User: How does this 64-residue minibinder sit on its target, a HutD family protein from Pseudoclavibacter?

Target: MSIRAFRSQRVPITHRSPEEVWRSETPFGAAALVYSADPWRATASGHGLPTAELIADEKQHRGAAWVAPEGTFRFPMQLVVGGVAGEVTQPHARRFDLQLTRRSRTVRARVDGTEWTMRGVGLSSVQLSRNGAPVVTSGASFTSHRLDAGCTPRDLAVAIALSPLRATLFVLTSLA

Starting design: LTEKEKKEIEKIVKKTARIEIRKVLERAYNGPENGEYMTPDEATDAIVDIKESAAKLLKKVRES

Backbone model:
């Protein structure tokens, strides 16, 4: 099974809600990411993908739908995949709020016994793993993507839904 | 430069970069109140630029 590579596009922000912010012709079909408010949510969907929604409450996000939610280092966010709810966290050492620079290297999602981990790789890539096995690697701009052989449509939907949190994944502690 | 001096300069470069990254993240979460909005995409771009600049400077320090 060969690795599939594809590209995607950011959609120019118009400051509306709901608002499409990203789209692609993926190997599984057309897909999009839409932001909406009250509560803030990022909804990944497509013809060949289950719907995945990342949902932040008022403690994690205030203001406009296109503004980044605060990471989950204090409170879990909700992730709903194909109608099944789970949690998103950013694991951290218990002693340090400054852990955002280190903790932002990892976002963990758990839904129905499956665990995804999203983390920064190298200087400018982000990788999603399912139960420890890589499934999607993307450039930091989230416009270029490589699917590993084991990647499912569900994995890709999760990667797209979690992508708004990727800014927190680029910490400099591992500079070579 | 001595190896001790190189290590000290590297610490300063890394510390400065972390401060700048923290400033970007704070703007992304506090945007509406300051009139300086950052989308998740804009915050990511800014952080990567800081990382790339720091990486180049660390390379120069190590090679001096």
């Amino acid at each position: 099974m060969s690795i599939r590579a594809f590209r995607s596009q950011r959609v120019p922000i118009t400051h509306r809600s709901p608002e499409e912010v990203w789209r692609s012709e993926t190997p599984f079909g057309a897909a999009a990411l839409v932001y909406s408010a009250d509560p803030w949510r990022a909804t990944a969907s497509g013809h060949g993908l289950p719907t995945a929604e990342l949902i932040a409450d008022e403690k994690q996000h205030r203001g406009a739908a296109w503004v980044a939610p605060e990471g989950t280092f204090r409170f879990p966010m909700q992730l709903v995949v194909g109608g099944v709810a789970g949690e998103v966290t950013q694991p951290h050492a218990r002693r340090f709020d400054l852990q955002l620079t280190r903790r932002s290297r990892t976002v963990r999602a758990r839904v129905d016994g499956t665990e995804w981990t999203m983390r920064g790789v190298g200087l400018s890539s982000v990788q999603l793993s399912r139960n420890g096995a890589p499934v999607v690697t993307s450039g930091a701009s989230f416009t270029s993507h490589r699917l590993d052989a084991g990647c499912t449509p569900r994995d890709l939907a999760v990667a797209i839904a979690l992508s708004p949190l990727r800014a927190t994944l680029f910490v400099l502690t591992s500079l070579a | 430069l001595t190896e001790k001096e190189k290590k000290e300069i590297e610490k300063i470069v890394k510390k400065t970069a972390r401060i700048e990254i923290r400033k970007v993240l704070e703007r992304a979460y506090n945007g509406p109140e300051n009139g300086e909005y950052m989308t998740p995409d804009e915050a990511t771009d800014a952080i990567v630029d800081i990382k790339e600049s720091a990486a180049k400077l660390l390379k120069k320090v190590r090679e001096s």

Advisor: All structures and binding effects here are computed, not measured. The binder's second helix makes most of the contacts. Its Pro40 nestles against the target, Asp41 and Asp45 pair with target arginines, and Thr44, Ile47 and Lys51 line up along target Phe170. The first helix and the connecting loop add largely nonpolar contacts. Each step is compared with the working design, meaning the best one so far.

User: What happens with binder Tyr29 to Asp, in the first helix?

Advisor: Predicted binding is much weaker. The tyrosine rests on target Ala68, Pro69 and Glu70, while the variant has no reliable placement. Losing the ring and bringing a negative charge near Glu70 could both hurt.

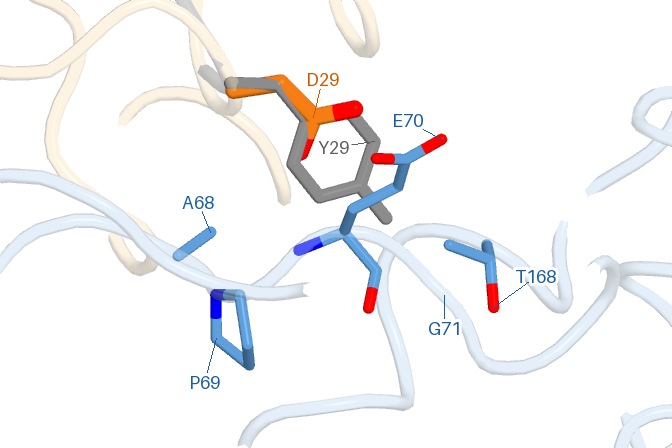
Tyr29 to Asp is overlaid on the earlier pose near target Pro69 and Glu70, with the old side chain gray, the new one orange and target residues blue. These views use one predicted model apiece and draw its polar contacts as dashes; a bond that most other predictions lack is treated as absent in the text.

User: And Thr44 to Phe with Asp45 to His, in the second helix?

Advisor: The pair is predicted to destabilize the complex greatly. Thr44 hydrogen-bonds to the backbone of target Ala167, and Asp45 forms a salt bridge with target Arg10. The new pose is uncertain, but both interactions are probably lost, and either replacement could be responsible.

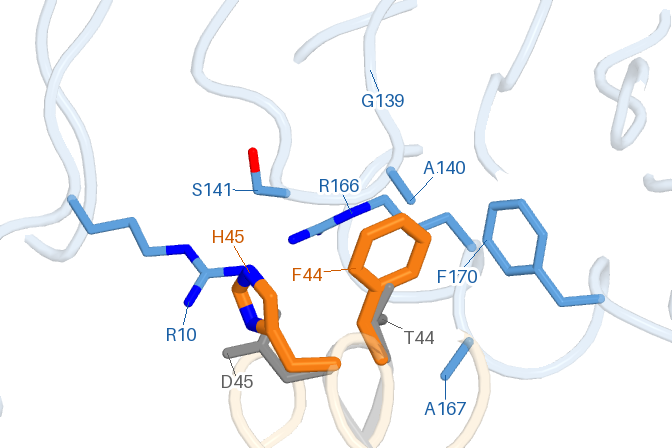
Thr44 to Phe and Asp45 to His are overlaid on the earlier pose near target Arg10, Ala167 and Phe170.

User: What about Lys51 to Arg, further along that helix?

Advisor: This is computed to be favorable, and Arg51 joins the working design. Lysine touches target Leu123 and Phe170 and hydrogen-bonds to the Leu123 backbone. Arginine's broader guanidinium group also bonds to the backbones of target Gly122 and Phe170, and the side chain reaches Leu175. These additions may help, although a contact can form without being necessary.

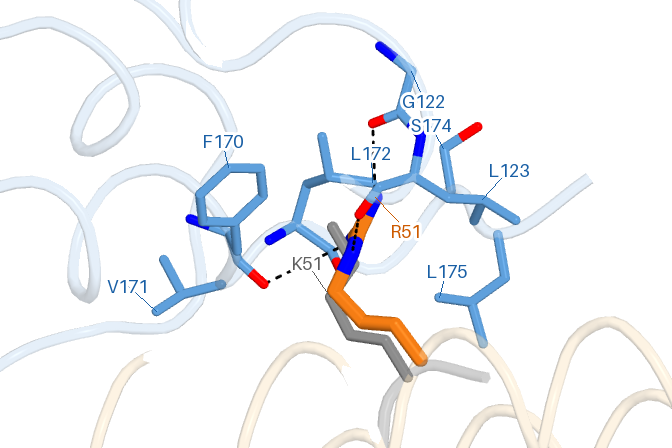
Lys51 to Arg is shown with target Gly122, Leu123, Phe170 and Leu175.

User: How does Asp41 to Glu fare, near the start of the second helix?

Advisor: It is computed to be highly unfavorable. Asp41 bridges target Arg10 and Arg166, whereas glutamate yields no dependable pose. The charge is unchanged, so the extra methylene probably spoils the geometry of those salt bridges.

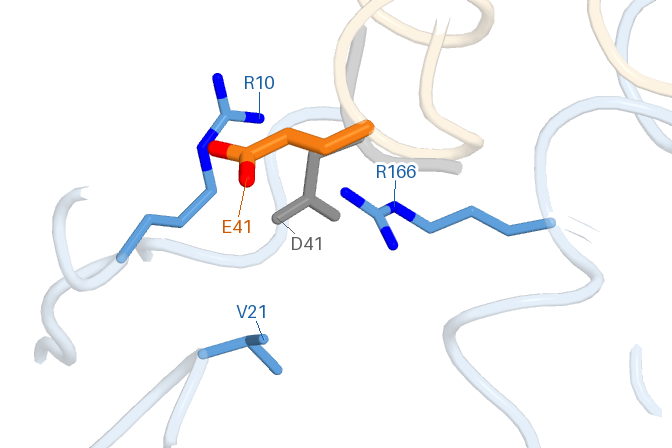
Asp41 to Glu is overlaid on the earlier pose beside target Arg10 and Arg166.

User: Suppose Asp41 to Glu comes with Tyr37 to Gly, in the loop?

Advisor: Predicted binding is far weaker, and the binder's position is unresolved. Glycine removes the ring that touches target Val67, but Glu41 alone does similar damage, so this says little about Gly37.

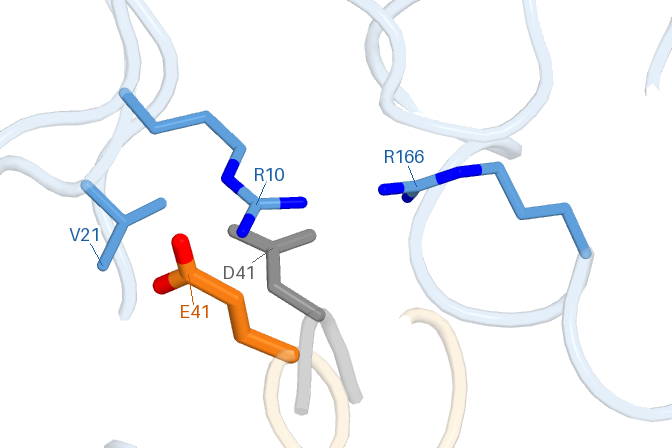
Asp41 to Glu is superimposed on the earlier pose near target Arg10, Val21 and Arg166.

User: And Asp41 to Glu with its neighbor Glu42 to Asp?

Advisor: This is predicted to destabilize the complex severely, again leaving no trustworthy pose. Glu42 has no lasting target contact, and shortening it evidently does not make up for disturbing the salt bridges next door.

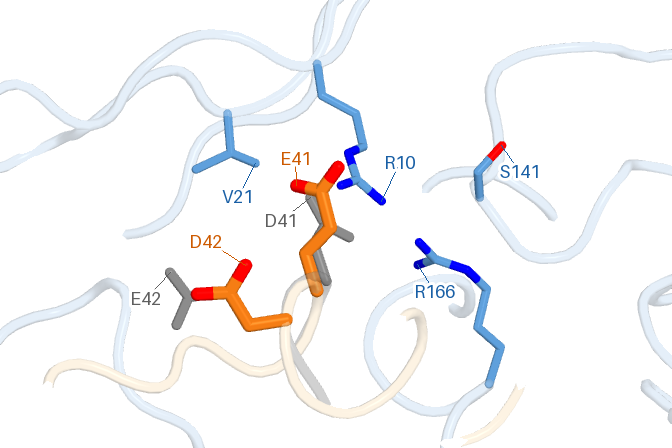
Asp41 to Glu and Glu42 to Asp are overlaid on the earlier pose near target Arg10, Ser141 and Arg166.

User: What does Pro40 to Asp do?

Advisor: It makes predicted binding much weaker. At the start of the second helix, proline fits against target Tyr35, Ala68 and Pro164. The variant cannot be placed reliably, plausibly because burying a carboxylate among these groups is costly.

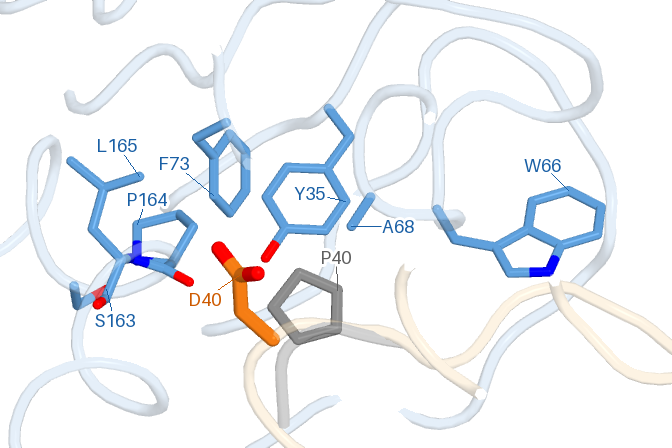
Pro40 to Asp is overlaid on the earlier pose among target Tyr35, Ala68 and Pro164.

User: How about Ile21 to Ser in the first helix, with Glu52 to Lys in the second?

Advisor: Together they are predicted to stabilize the complex, and both are kept. The old residues only graze the target, whereas Ser21 sits against target Val171 and Lys52 against Leu123. Binder Leu25 and Tyr29 also gain contact with target Thr168, and binder Ile47 with Val171. The helices may settle more closely, though neither replacement can be credited alone.

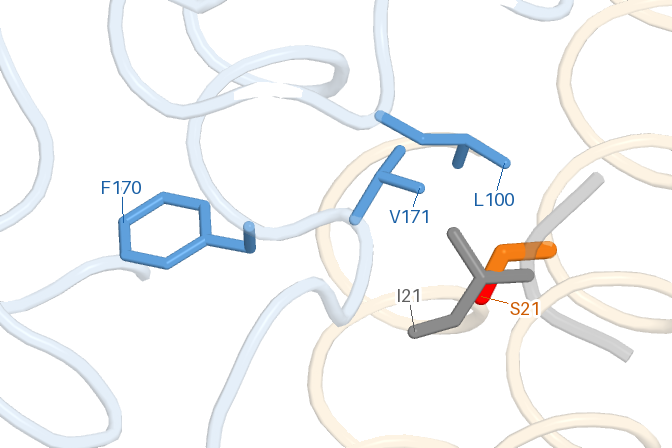
Ile21 to Ser is shown with target Leu100, Phe170 and Val171.

User: What follows from Lys14 to Ile, in the first helix, with Arg51 to Leu?

Advisor: The combination is computed to be very unfavorable, with no clear pose. Lys14 makes no persistent target contact, while leucine cannot reproduce arginine's hydrogen bonds to target Gly122 and Leu123. That loss need not be the cause, since leucine's branched shape or Ile14 could also be at fault.

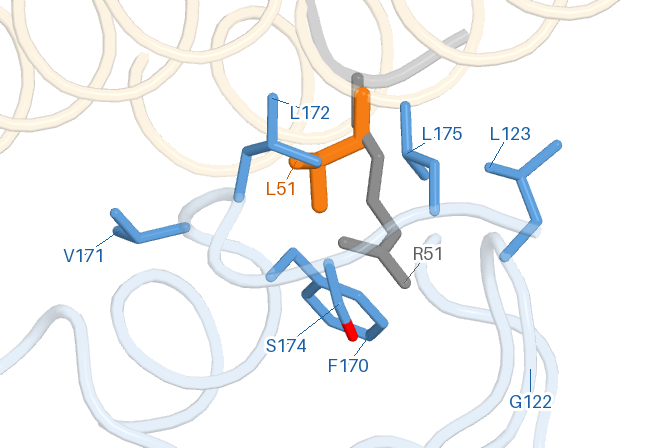
Arg51 to Leu is overlaid on the earlier pose near target Gly122, Leu123 and Phe170.

User: And Leu58 to Ala, late in the second helix?

Advisor: Predicted binding is about the same, and the working design keeps leucine. Both side chains touch target Leu175, suggesting that bulk matters little here.

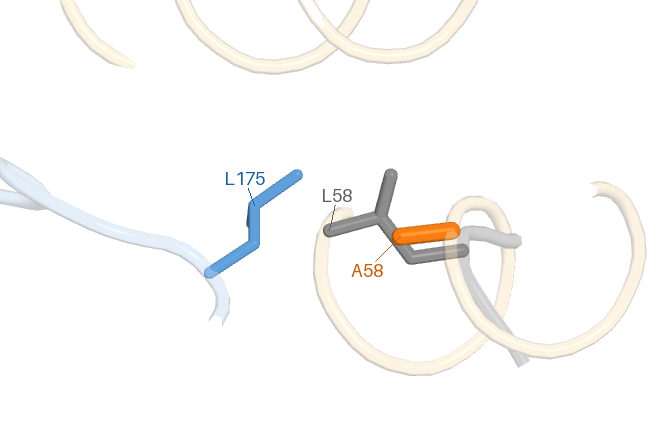
Leu58 to Ala is shown beside target Leu175.

User: What about Val48 to Ile with Leu58 to Ser, on that same helix?

Advisor: Predicted binding is weaker. Ile48 retains valine's contact with target Phe170 and adds Ser124 and Ala140, but Ser58 scarcely reaches target Leu175, and binder Thr44 loses its hydrogen bond to target Ala167. Crowding at 48 or polarity at 58 might explain it.

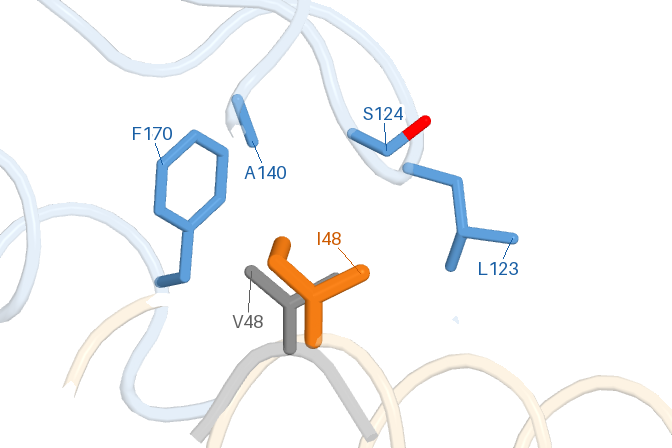
Val48 to Ile is shown with target Ser124, Ala140 and Phe170.

User: How do Asp41 to Tyr and Arg51 to Phe fare together?

Advisor: They are predicted to destabilize the complex greatly, and no convincing pose emerges. Tyrosine lacks the charge to pair with target Arg10 and Arg166, and phenylalanine's ring cannot replace arginine's hydrogen bonds. Given how sensitive position 41 is, that replacement could suffice.

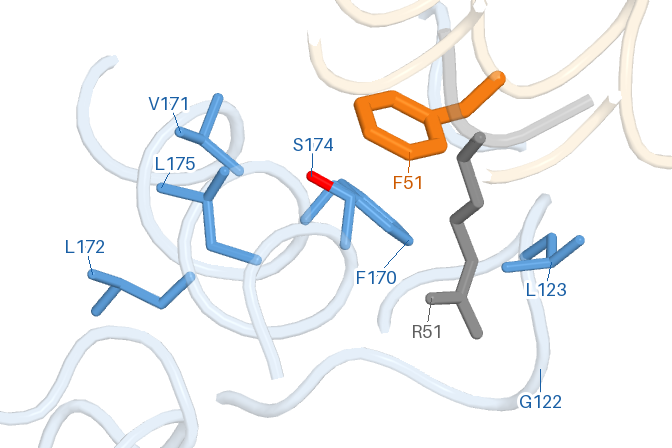
Arg51 to Phe is shown with target Gly122, Leu123 and Phe170.

User: And Val48 to Tyr alone?

Advisor: That is computed to be strongly unfavorable. Valine leans on target Phe170, while tyrosine meets Ser124 and Ala140 instead, and binder Lys52 loses target Leu123. The ring seems too large for valine's place.

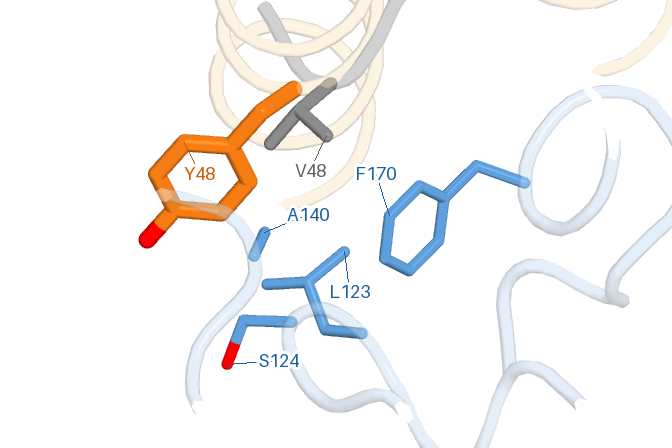
Val48 to Tyr is shown among target Leu123, Ser124, Ala140 and Phe170.

User: What happens with Arg18 to Tyr, in the first helix, plus Tyr37 to Gly?

Advisor: Predicted binding is stronger, so both enter the working design. Arg18 touches target Leu172, whereas Tyr18 lies against Val171, a reasonable nonpolar partner for a ring. Gly37 gives up most of the contact with target Trp66 and Val67, but binder Pro32 picks up Val67. The gain could come from either replacement or both.

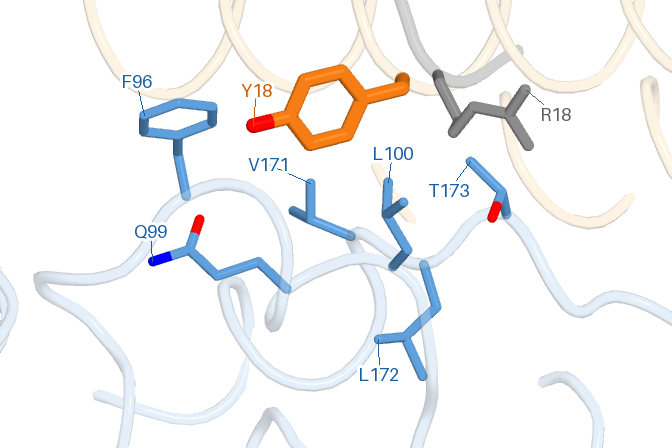
Arg18 to Tyr is shown with target Phe96, Val171 and Leu172.

User: What about Ser21 to Ile with Tyr29 to Arg?

Advisor: This step is computed to be unfavorable. Position 21 touches target Val171 either way. Arg29 gives up tyrosine's contacts with target Pro69 and Glu70 and lies near target Arg74, so charge repulsion may contribute, though its effect is not isolated.

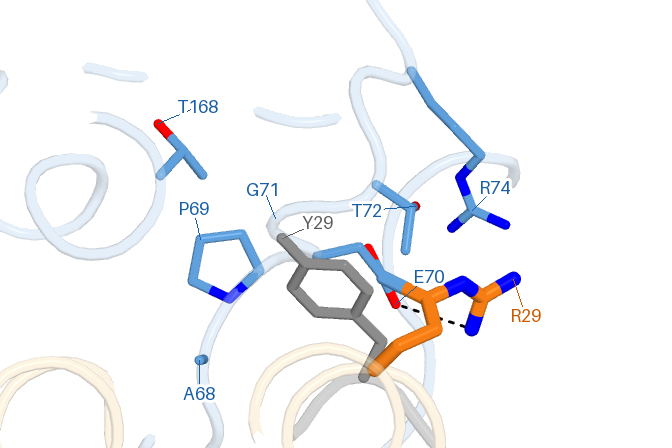
Tyr29 to Arg is shown with target Pro69, Glu70 and Arg74.

User: And Glu26 to Tyr, also in the first helix?

Advisor: Predicted binding is far weaker. Neither residue holds a contact with the target. Binder Arg51 now lies near the similarly charged target Arg102, but the contacts do not clearly explain so large a loss.

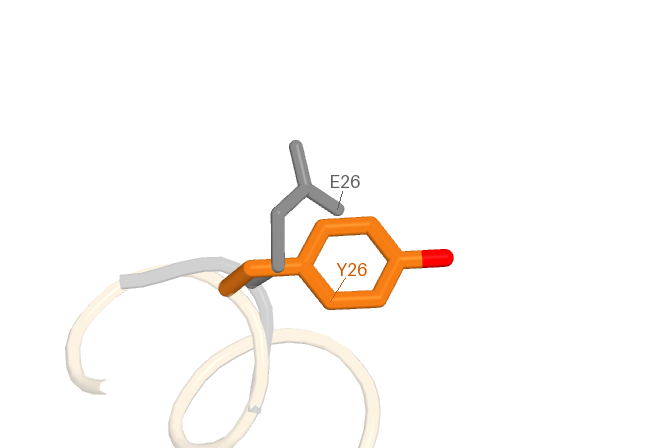
Glu26 to Tyr is shown with no target residue near enough to draw.

User: What do Asp45 to Trp and Ile47 to Tyr do in the second helix?

Advisor: They are predicted to destabilize the complex severely, leaving its arrangement uncertain. Asp45 pairs with target Arg10, and Ile47 fits against target Ala167, Phe170 and Val171. Lost charge pairing and crowding are both plausible causes.

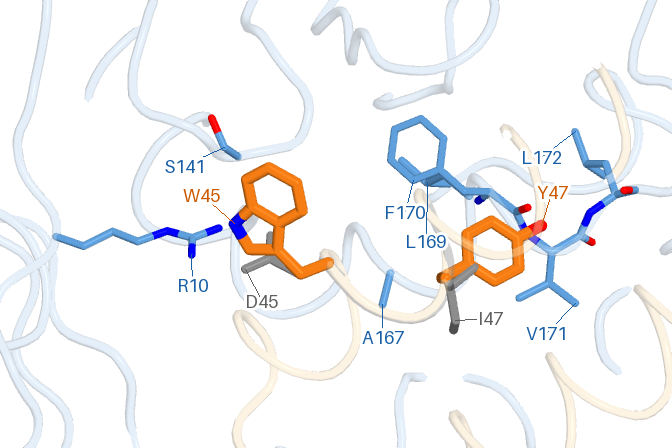
Asp45 to Trp and Ile47 to Tyr are overlaid on the earlier pose near target Arg10, Ala167 and Phe170.

User: How about Tyr18 to Arg with Ala28 to Tyr, in the first helix?

Advisor: The pair is computed to be unfavorable. Tyr28 rests on target Ala68, which alanine only brushes, but Arg18 trades the contact with target Val171 for a faint one with Leu172. This fits a useful role for Tyr18 without proving it.

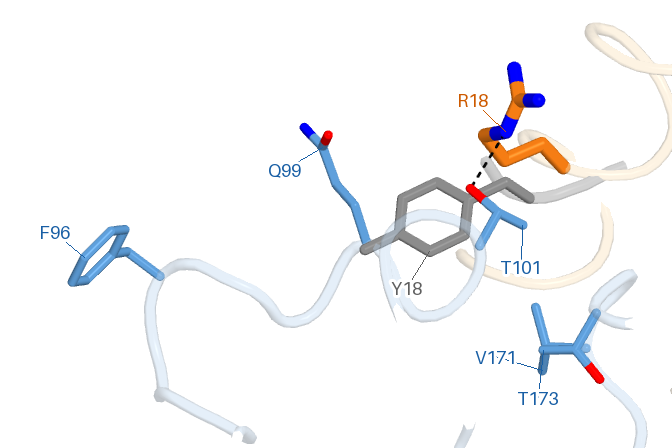
Tyr18 to Arg is shown with target Phe96, Val171 and Thr173.

User: And Arg51 to Ala?

Advisor: Predicted binding is essentially unchanged, and arginine stays. Alanine loses the hydrogen bonds to target Gly122 and Leu123 but touches Leu172, while binder Tyr18 gains target Thr173. Those bonds therefore appear dispensable here, perhaps because the new contacts compensate.

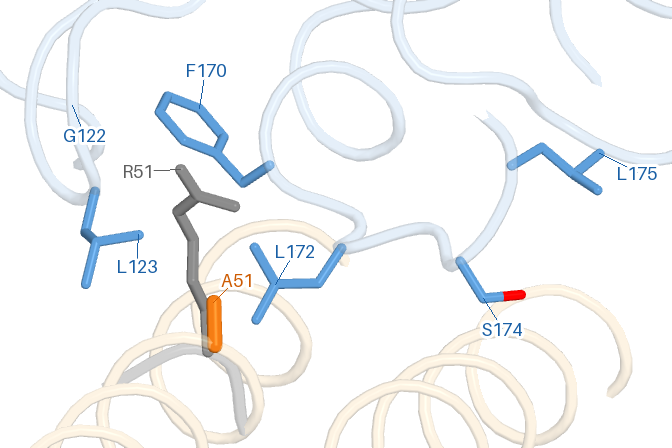
Arg51 to Ala is shown with target Gly122, Leu123 and Leu172.

User: Which design is best overall?

Advisor: It is the working design carrying Arg18 to Tyr, Ile21 to Ser, Tyr37 to Gly, Lys51 to Arg and Glu52 to Lys. Its predicted binding is much stronger than the starting design's, and its interface is modelled with confidence.

Final design: LTEKEKKEIEKIVKKTAYIESRKVLERAYNGPENGEGMTPDEATDAIVDIRKSAAKLLKKVRES

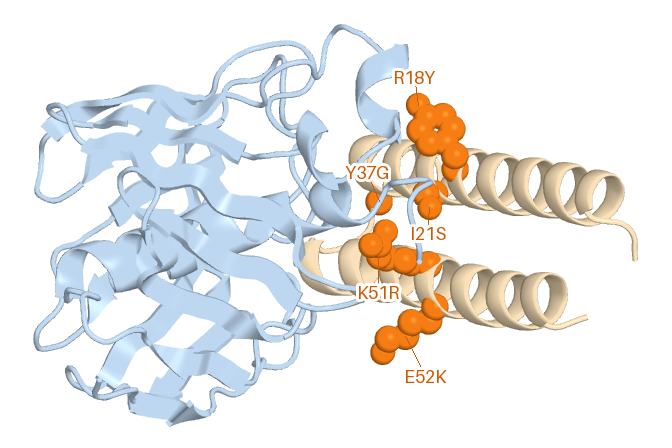
The whole final complex is shown with the target pale blue, the binder pale orange and side chains that differ from the start as orange spheres.

User: So what does this target want from a binder?

Advisor: The predictions favor a closely fitted second helix. The clearest preferences are binder Pro40 against target Tyr35 and Pro164, a short acidic Asp41 between target Arg10 and Arg166, and a compact Val48 on target Phe170. Paired replacements also support keeping the binder's small hydrogen-bonding Thr44, acidic Asp45 and aliphatic Ile47.

On the first helix, they favor aromatic Tyr29 against target Pro69 and, with less certainty, Tyr18 and a small Ser21 beside target Val171. Binder position 51 does better with arginine than lysine, yet tolerates alanine, as does position 58.

They argue against lengthening binder Asp41, placing aspartate at 29 or 40, and crowding the second helix's contact face with aromatic rings. They also favor keeping binder Glu26 over tyrosine, so even a position with no steady target contact can matter.